# Nanobody variants against the flagellar assembly factor FliW

A helical phenylalanine of the flagellar assembly factor FliW stood out in a binding site made mostly of loops. Variants of a 123-residue nanobody were modelled against this site.

Target sequence: MELQTSRFGTITVEEDMIYSFSNGIPGFEGENSFILISPEEDKPLSYLQSVNNGDLAFIITDPFVFYPEYDFELPESAIADLEIESVDQVIIQSIISINGDMEAATMNLIAPIVINTNNRVGKQVVLGNVSYTTKHPLFALADK

Starting nanobody: EVKLVESGGGLVQPGGSLRLSCAASGGTFGVLATGWYRQTPGKQRDLVADIYVRGYLKYGDSVKGRFTISRDNTKNTVYLQMNSLKPEDTAVYYCARVDLVEINGLYEVESYWGQGTQVTVSS

Here is the predicted structure of the unmutated complex.
Amino acid sequence: MELQTSRFGTITVEEDMIYSFSNGIPGFEGENSFILISPEEDKPLSYLQSVNNGDLAFIITDPFVFYPEYDFELPESAIADLEIESVDQVIIQSIISINGDMEAATMNLIAPIVINTNNRVGKQVVLGNVSYTTKHPLFALADK
Amino acid sequence: EVKLVESGGGLVQPGGSLRLSCAASGGTFGVLATGWYRQTPGKQRDLVADIYVRGYLKYGDSVKGRFTISRDNTKNTVYLQMNSLKPEDTAVYYCARVDLVEINGLYEVESYWGQGTQVTVSS
């Protein structure tokens, strides 16, 4: 099928590209279908593009290449909801927020996007009992 | 606008060492990663090493333990120290940089590449 998007223009979407987010994403609970778009292979940023809303895409990244000490355990409910059987099935991504100031871009480490690649199911999981927040800097604090 | 200039390539005997430099000019804020790729004729470019904005290092499997990437932010320069060189390391080595940029209110990833420097490991 063809999808009209604000960021990428018209794109062709195949059924095997679609990731199901049955509960959506907090604040966007009606958005249940997304695709992953990586404009350049092997690059640190990607996009989680809504299939049903071409104006909606989240900027996402691999948190472990920016915060190597990032560590957490998935709640049992998330493991069950995503039907995770091994770590090989799991992709972890963090949403990046930019509020008009690129130097102040932040990563959401308390609520990662967790995807099971085997069944293409995803969920934004809010972690408990951790000190992470929604506002970890993307760029290093400068020595200017 | 961003320009990457590689230097330090050349001919070296097996077991030798070289140090490559990548100097950047035409700066933007938003550098996410800088690294080195290599290409032999007829093959795809392979990752050699990356250094991410917050200091994470990534190496290709064939160079781990022999090559070291580092950077000097005061000179806008990234280095690749290549030790214990083998004939298999012969290639054109490219510096590459990835930036987060703003274009018309949208944030995008842009890649920049140098022109490459030849490294030849031979008797």

All structures and binding outcomes were computed, and none was measured. A script chose the changes, applying each to the best design so far, called the template. Residues belong to the nanobody unless marked as FliW or target residues.

## 1. Y52W and R54M

With Y52W and R54M in CDR2, predicted affinity fell far below that of the template. Y52 had rested against FliW P44 and V65, while R54 had hydrogen-bonded to the backbone of FliW F66, P137 and F139. Methionine cannot donate those bonds, and tryptophan needs more room than tyrosine. No reliable complex emerged, and the two effects could not be separated.

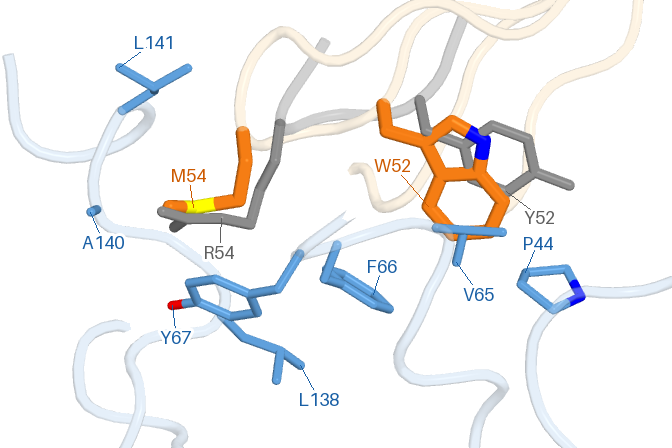
Y52W and R54M near target P44, V65, F66 and Y67, with old side chains gray, new ones orange and target residues blue. Dashes in these pictures mark polar contacts in a single prediction; the discussion ignores those that don't recur across predictions.

## 2. L106Y

The CDR3 change L106Y was predicted to roughly preserve affinity. Leucine had leaned on FliW R7, and tyrosine reached both R7 and S6 of that target loop. The extra contact brought no clear benefit, so the template kept leucine.

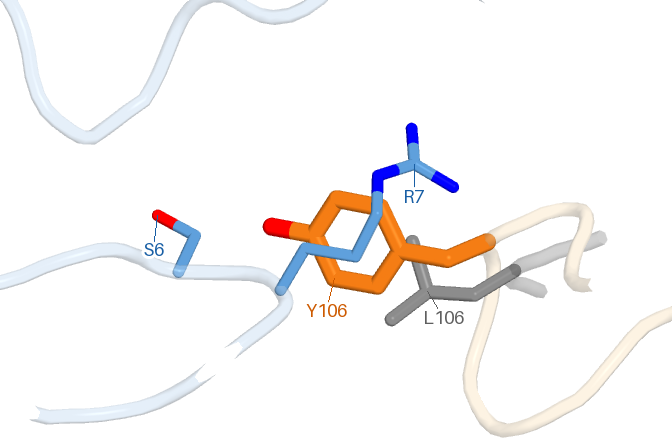
L106Y beside target S6 and R7.

## 3. R54F and E102Y

Upon R54F in CDR2 and E102Y in CDR3, the complex was expected to form much less readily. The nanobody could not be placed with confidence. E102 had made no consistent contact with FliW, so losing the hydrogen bonds of R54 seemed the likelier cause, although the pair did not isolate it.

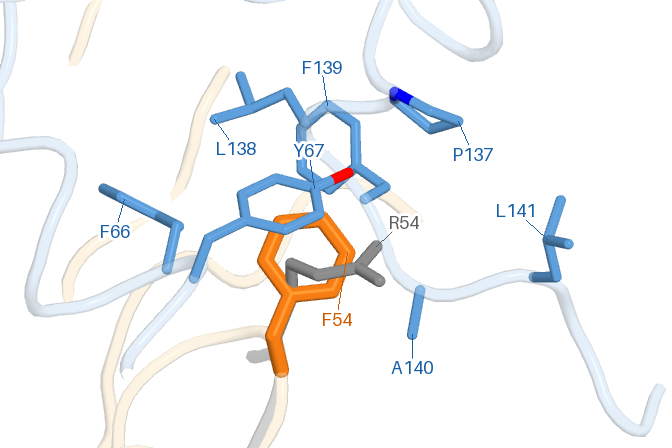
R54F laid onto the template's pose, near target F66, Y67, P137 and F139.

## 4. R54W

R54W alone sharply decreased predicted affinity and left no dependable binding geometry. Arginine's guanidinium group can donate hydrogen bonds to several backbone carbonyls at once. Tryptophan, with a single donor on a rigid ring, probably could not bridge the target's helix and loop in the same way.

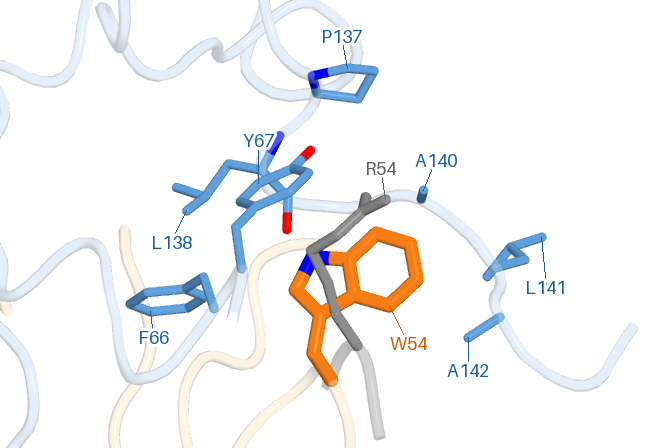
R54W among target F66, Y67, P137 and L138.

## 5. Y56L and Y107V

Together, Y56L in CDR2 and Y107V in CDR3 were computed to lower affinity. L56 still touched FliW V65 but no longer reached FliW P68. V107 met target I59 and I98, giving up tyrosine's contact with target M102 and its backbone hydrogen bonds to target R7 and Y47.

Nanobody E108 picked up a salt bridge to FliW R7 and a hydrogen bond to FliW Y47, suggesting that the loop had shifted. Neither change could be blamed alone.

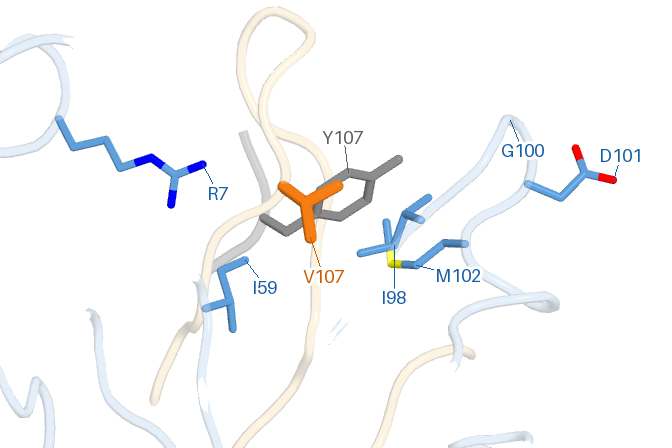
Y107V with target R7, I59, I98 and M102.

## 6. V98T

After V98T in CDR3, the complex was predicted to form about as readily as before. Valine had lain against FliW K43, whereas threonine hydrogen-bonded to that lysine and touched FliW P44. The new bond may only have repaid the cost of taking a hydroxyl out of water. Valine stayed.

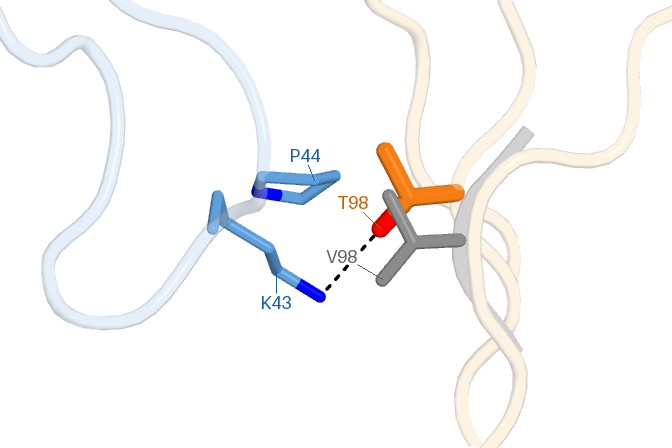
V98T next to target K43 and P44.

## 7. Y52I and E102V

With Y52I in CDR2 and E102V in CDR3, modelled affinity dropped steeply, and no trustworthy complex was obtained. Branched isoleucine may have been a poor substitute for the flat ring lying on FliW P44 and V65. E102 had no stable target partner, but neither position was ever changed alone, so this reading remained tentative.

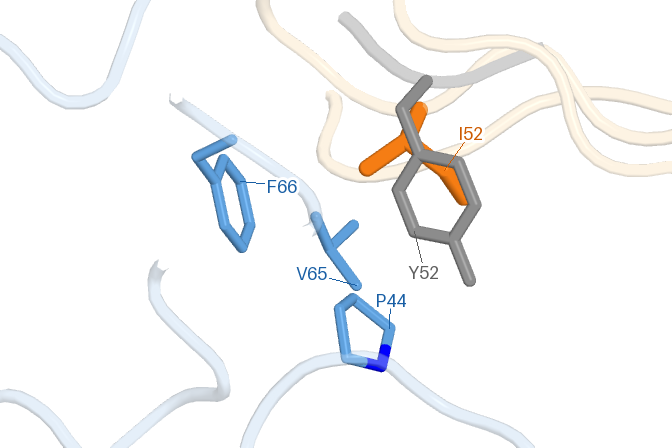
Y52I beside target P44, V65 and F66.

## 8. L32V

The CDR1 change L32V was predicted to enhance affinity and became the template. Valine kept leucine's hydrophobic contacts with FliW L45, F66 and F139 but lost FliW L138. Elsewhere, nanobody Y37, D50 and V98 gained contacts with target D42, K43 and E40, respectively, while L106 left target R7. The shorter side chain may have let the nanobody settle closer to the charged loop.

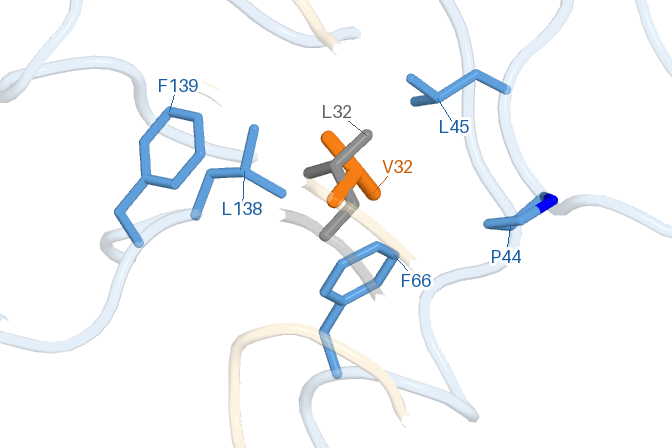
L32V among target L45, F66, L138 and F139.

## 9. V32Q

Upon V32Q, the complex was expected to form far less readily. Valine had sat among FliW L45, F66 and F139, and the glutamine variant had no credible placement. That nonpolar patch probably offered a buried amide nothing to replace its hydrogen bonds with water.

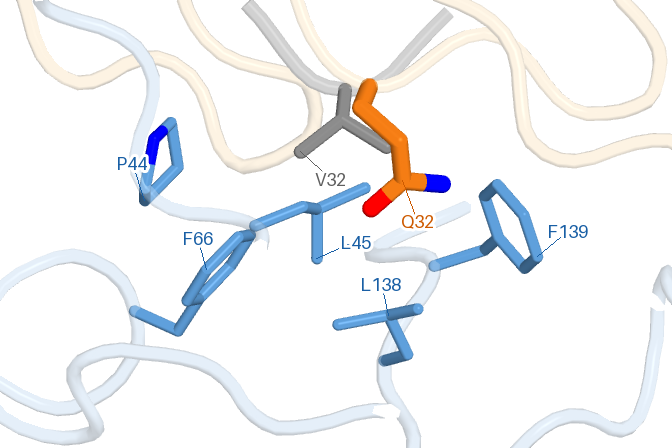
V32Q with target L45, F66 and F139.

## 10. Y107P

Y107P in CDR3 roughly matched the template's predicted affinity and was not carried forward. Proline retained the backbone hydrogen bond to FliW R7 and the contact with FliW I98. It gained target I59, while losing target M102 and a hydrogen bond to the backbone of target G100. The aromatic ring thus seemed dispensable when the backbone bond and some nonpolar packing survived.

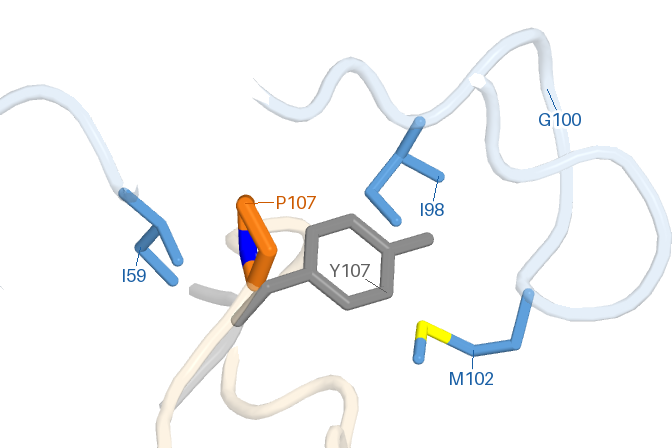
Y107P near target I59, I98, G100 and M102.

## 11. L100W

L100W in CDR3 was computed to be strongly affinity-lowering. Leucine had nestled against FliW I98, M102 and F139, but the variant yielded no convincing complex. Since tryptophan is also hydrophobic, its size or shape was the likely problem.

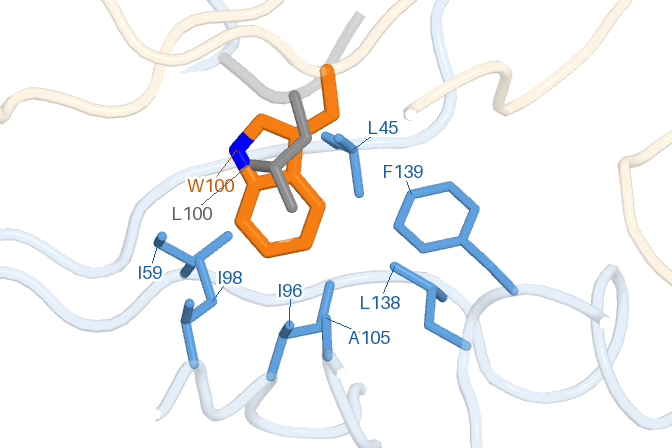
L100W among target L45, I59, I98 and F139.

## 12. V98W

With V98W in CDR3, the complex was predicted to form less readily. Valine had touched FliW E40, K43 and L45, whereas tryptophan lay against FliW K43 and P44. Nanobody Y37 and D50 lost target K43, and V32 lost target F139. Despite some new contacts nearby, the large ring appeared to displace its neighbours at a position where valine-sized threonine had been tolerated.

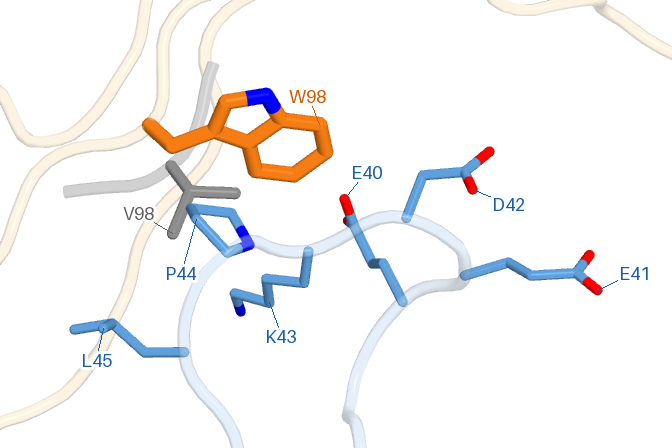
V98W along the target loop from E40 to L45.

## 13. R54K

R54K in CDR2 greatly decreased predicted affinity relative to the template. Lysine kept the positive charge and the packing against FliW F66, Y67 and L138. It still hydrogen-bonded to the backbone of target P137, but the bonds to target F66 and F139 were gone. Taken with the other replacements of R54, this suggested that the site needed arginine's spread of donors, and that charge alone was insufficient.

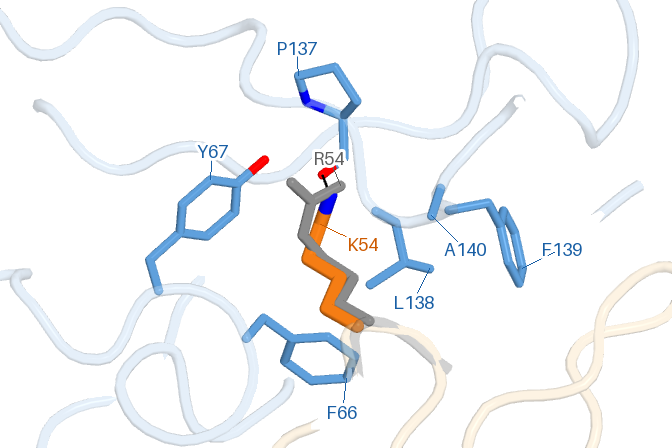
R54K with target F66, Y67, P137 and F139.

## 14. Y56W

Y56W in CDR2 was modelled as affinity-lowering. Both rings rested on FliW V65 and P68, so the contacts did not explain the decline.

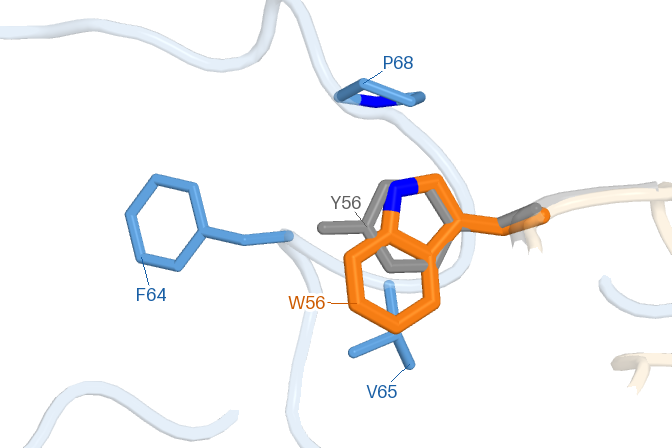
Y56W beside target F64, V65 and P68.

## 15. V109D

Upon V109D in CDR3, the complex was predicted to form much more readily, and this variant became the template. Valine had contacted FliW P39, L45 and Y47, with a backbone hydrogen bond to the last. Aspartate instead lay against target K43 and L45 and hydrogen-bonded to the backbone of that leucine. Nanobody V32 and V98 also gained FliW P44, although Y37 and D50 lost FliW K43.

A carboxylate is a good acceptor for a backbone NH and may have anchored this target loop. The nearby lysine could have favored a negative charge too, though no salt bridge was seen.

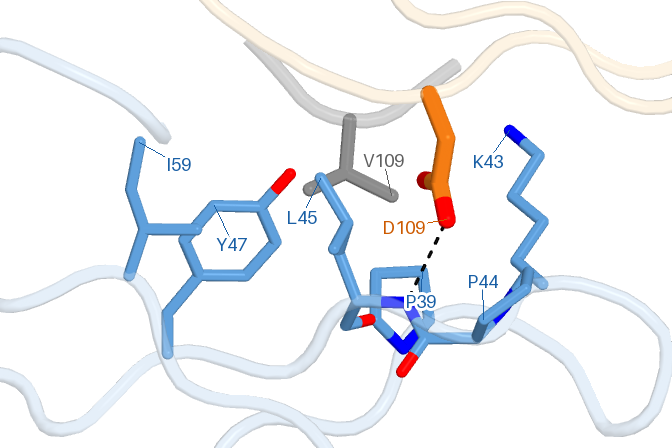
V109D near target P39, K43, L45 and Y47.

## 16. D109I

D109I decreased predicted affinity, so aspartate stayed. Isoleucine spread across FliW P39, L45, S46, Y47 and I59 and restored the backbone bond to target Y47, much like the earlier valine. The bond to the target L45 backbone disappeared, as did the contacts of V32 and V98 with target P44. Broader packing seemed to be worth less here than a well-placed polar group.

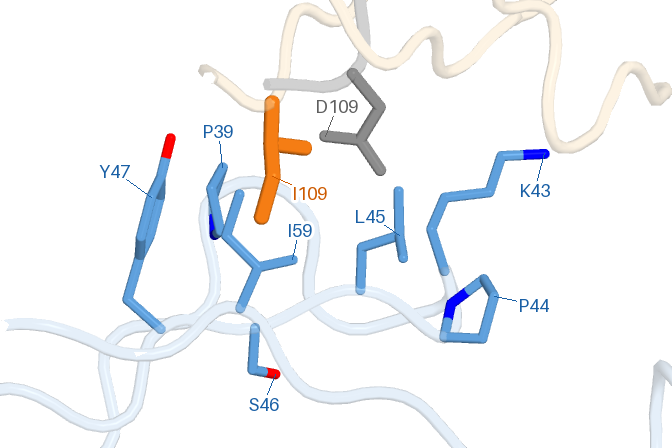
D109I with target P39, L45, S46, Y47 and I59.

## 17. V32L and A33V

The CDR1 pair V32L and A33V was predicted to enhance affinity and became the template. Leucine kept valine's contacts with FliW P44, F66 and F139 and added FliW L45 and L138. V33 reached target P44, whereas alanine had made no lasting contact. Nanobody Y52 moved from target P44 to target F66.

Leucine had ranked below valine in variant 8, so its value may have depended on V33 or D109. Neither change in this pair could be credited alone.

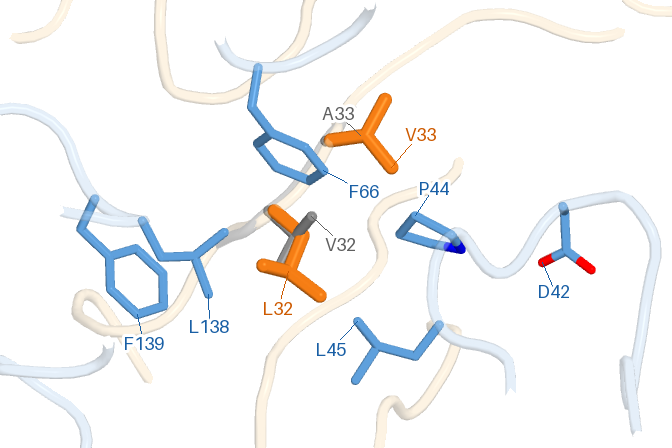
V32L and A33V among target P44, L45, F66, L138 and F139.

## What FliW asked of a binder

The best design came from variant 17. It differed from the start by A33V and V109D, position 32 having returned to leucine. Its predicted binding was far better than the start's, and its interface was modelled with confidence.

Final nanobody: EVKLVESGGGLVQPGGSLRLSCAASGGTFGVLVTGWYRQTPGKQRDLVADIYVRGYLKYGDSVKGRFTISRDNTKNTVYLQMNSLKPEDTAVYYCARVDLVEINGLYEDESYWGQGTQVTVSS

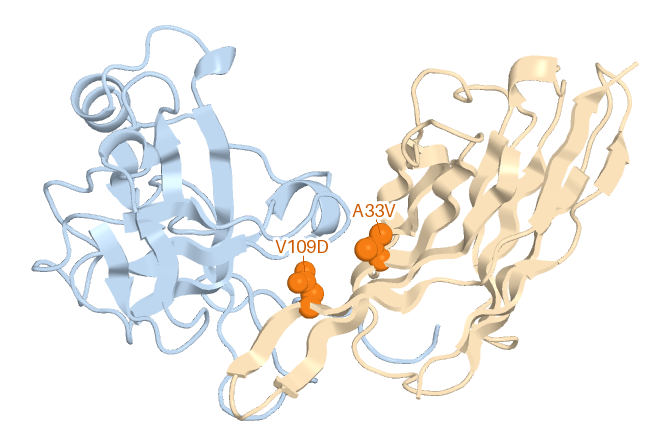
The whole final complex, with FliW pale blue, the nanobody pale orange and the side chains from A33V and V109D as orange spheres.

The predictions favored two polar anchors on the target's backbone: arginine at 54, bonding to FliW F66, P137 and F139, and aspartate at 109, bonding to FliW L45. Alongside these, they favored moderately sized aliphatic side chains, with leucine or valine at 32 against target F66 and F139, and leucine at 100 against target I98, M102 and F139. The best design paired L32 with V33 on target P44. It also kept tyrosines at 52 and 56 over target V65, although the evidence for Y52 came only from paired changes.

There was more latitude at 98, which accepted valine or threonine, at 106, which accepted leucine or tyrosine, and at 107, which accepted tyrosine or proline. The predictions disfavored replacing R54, even with lysine, as well as glutamine at 32, aliphatic residues at 109, and tryptophan at 56, 98 or 100.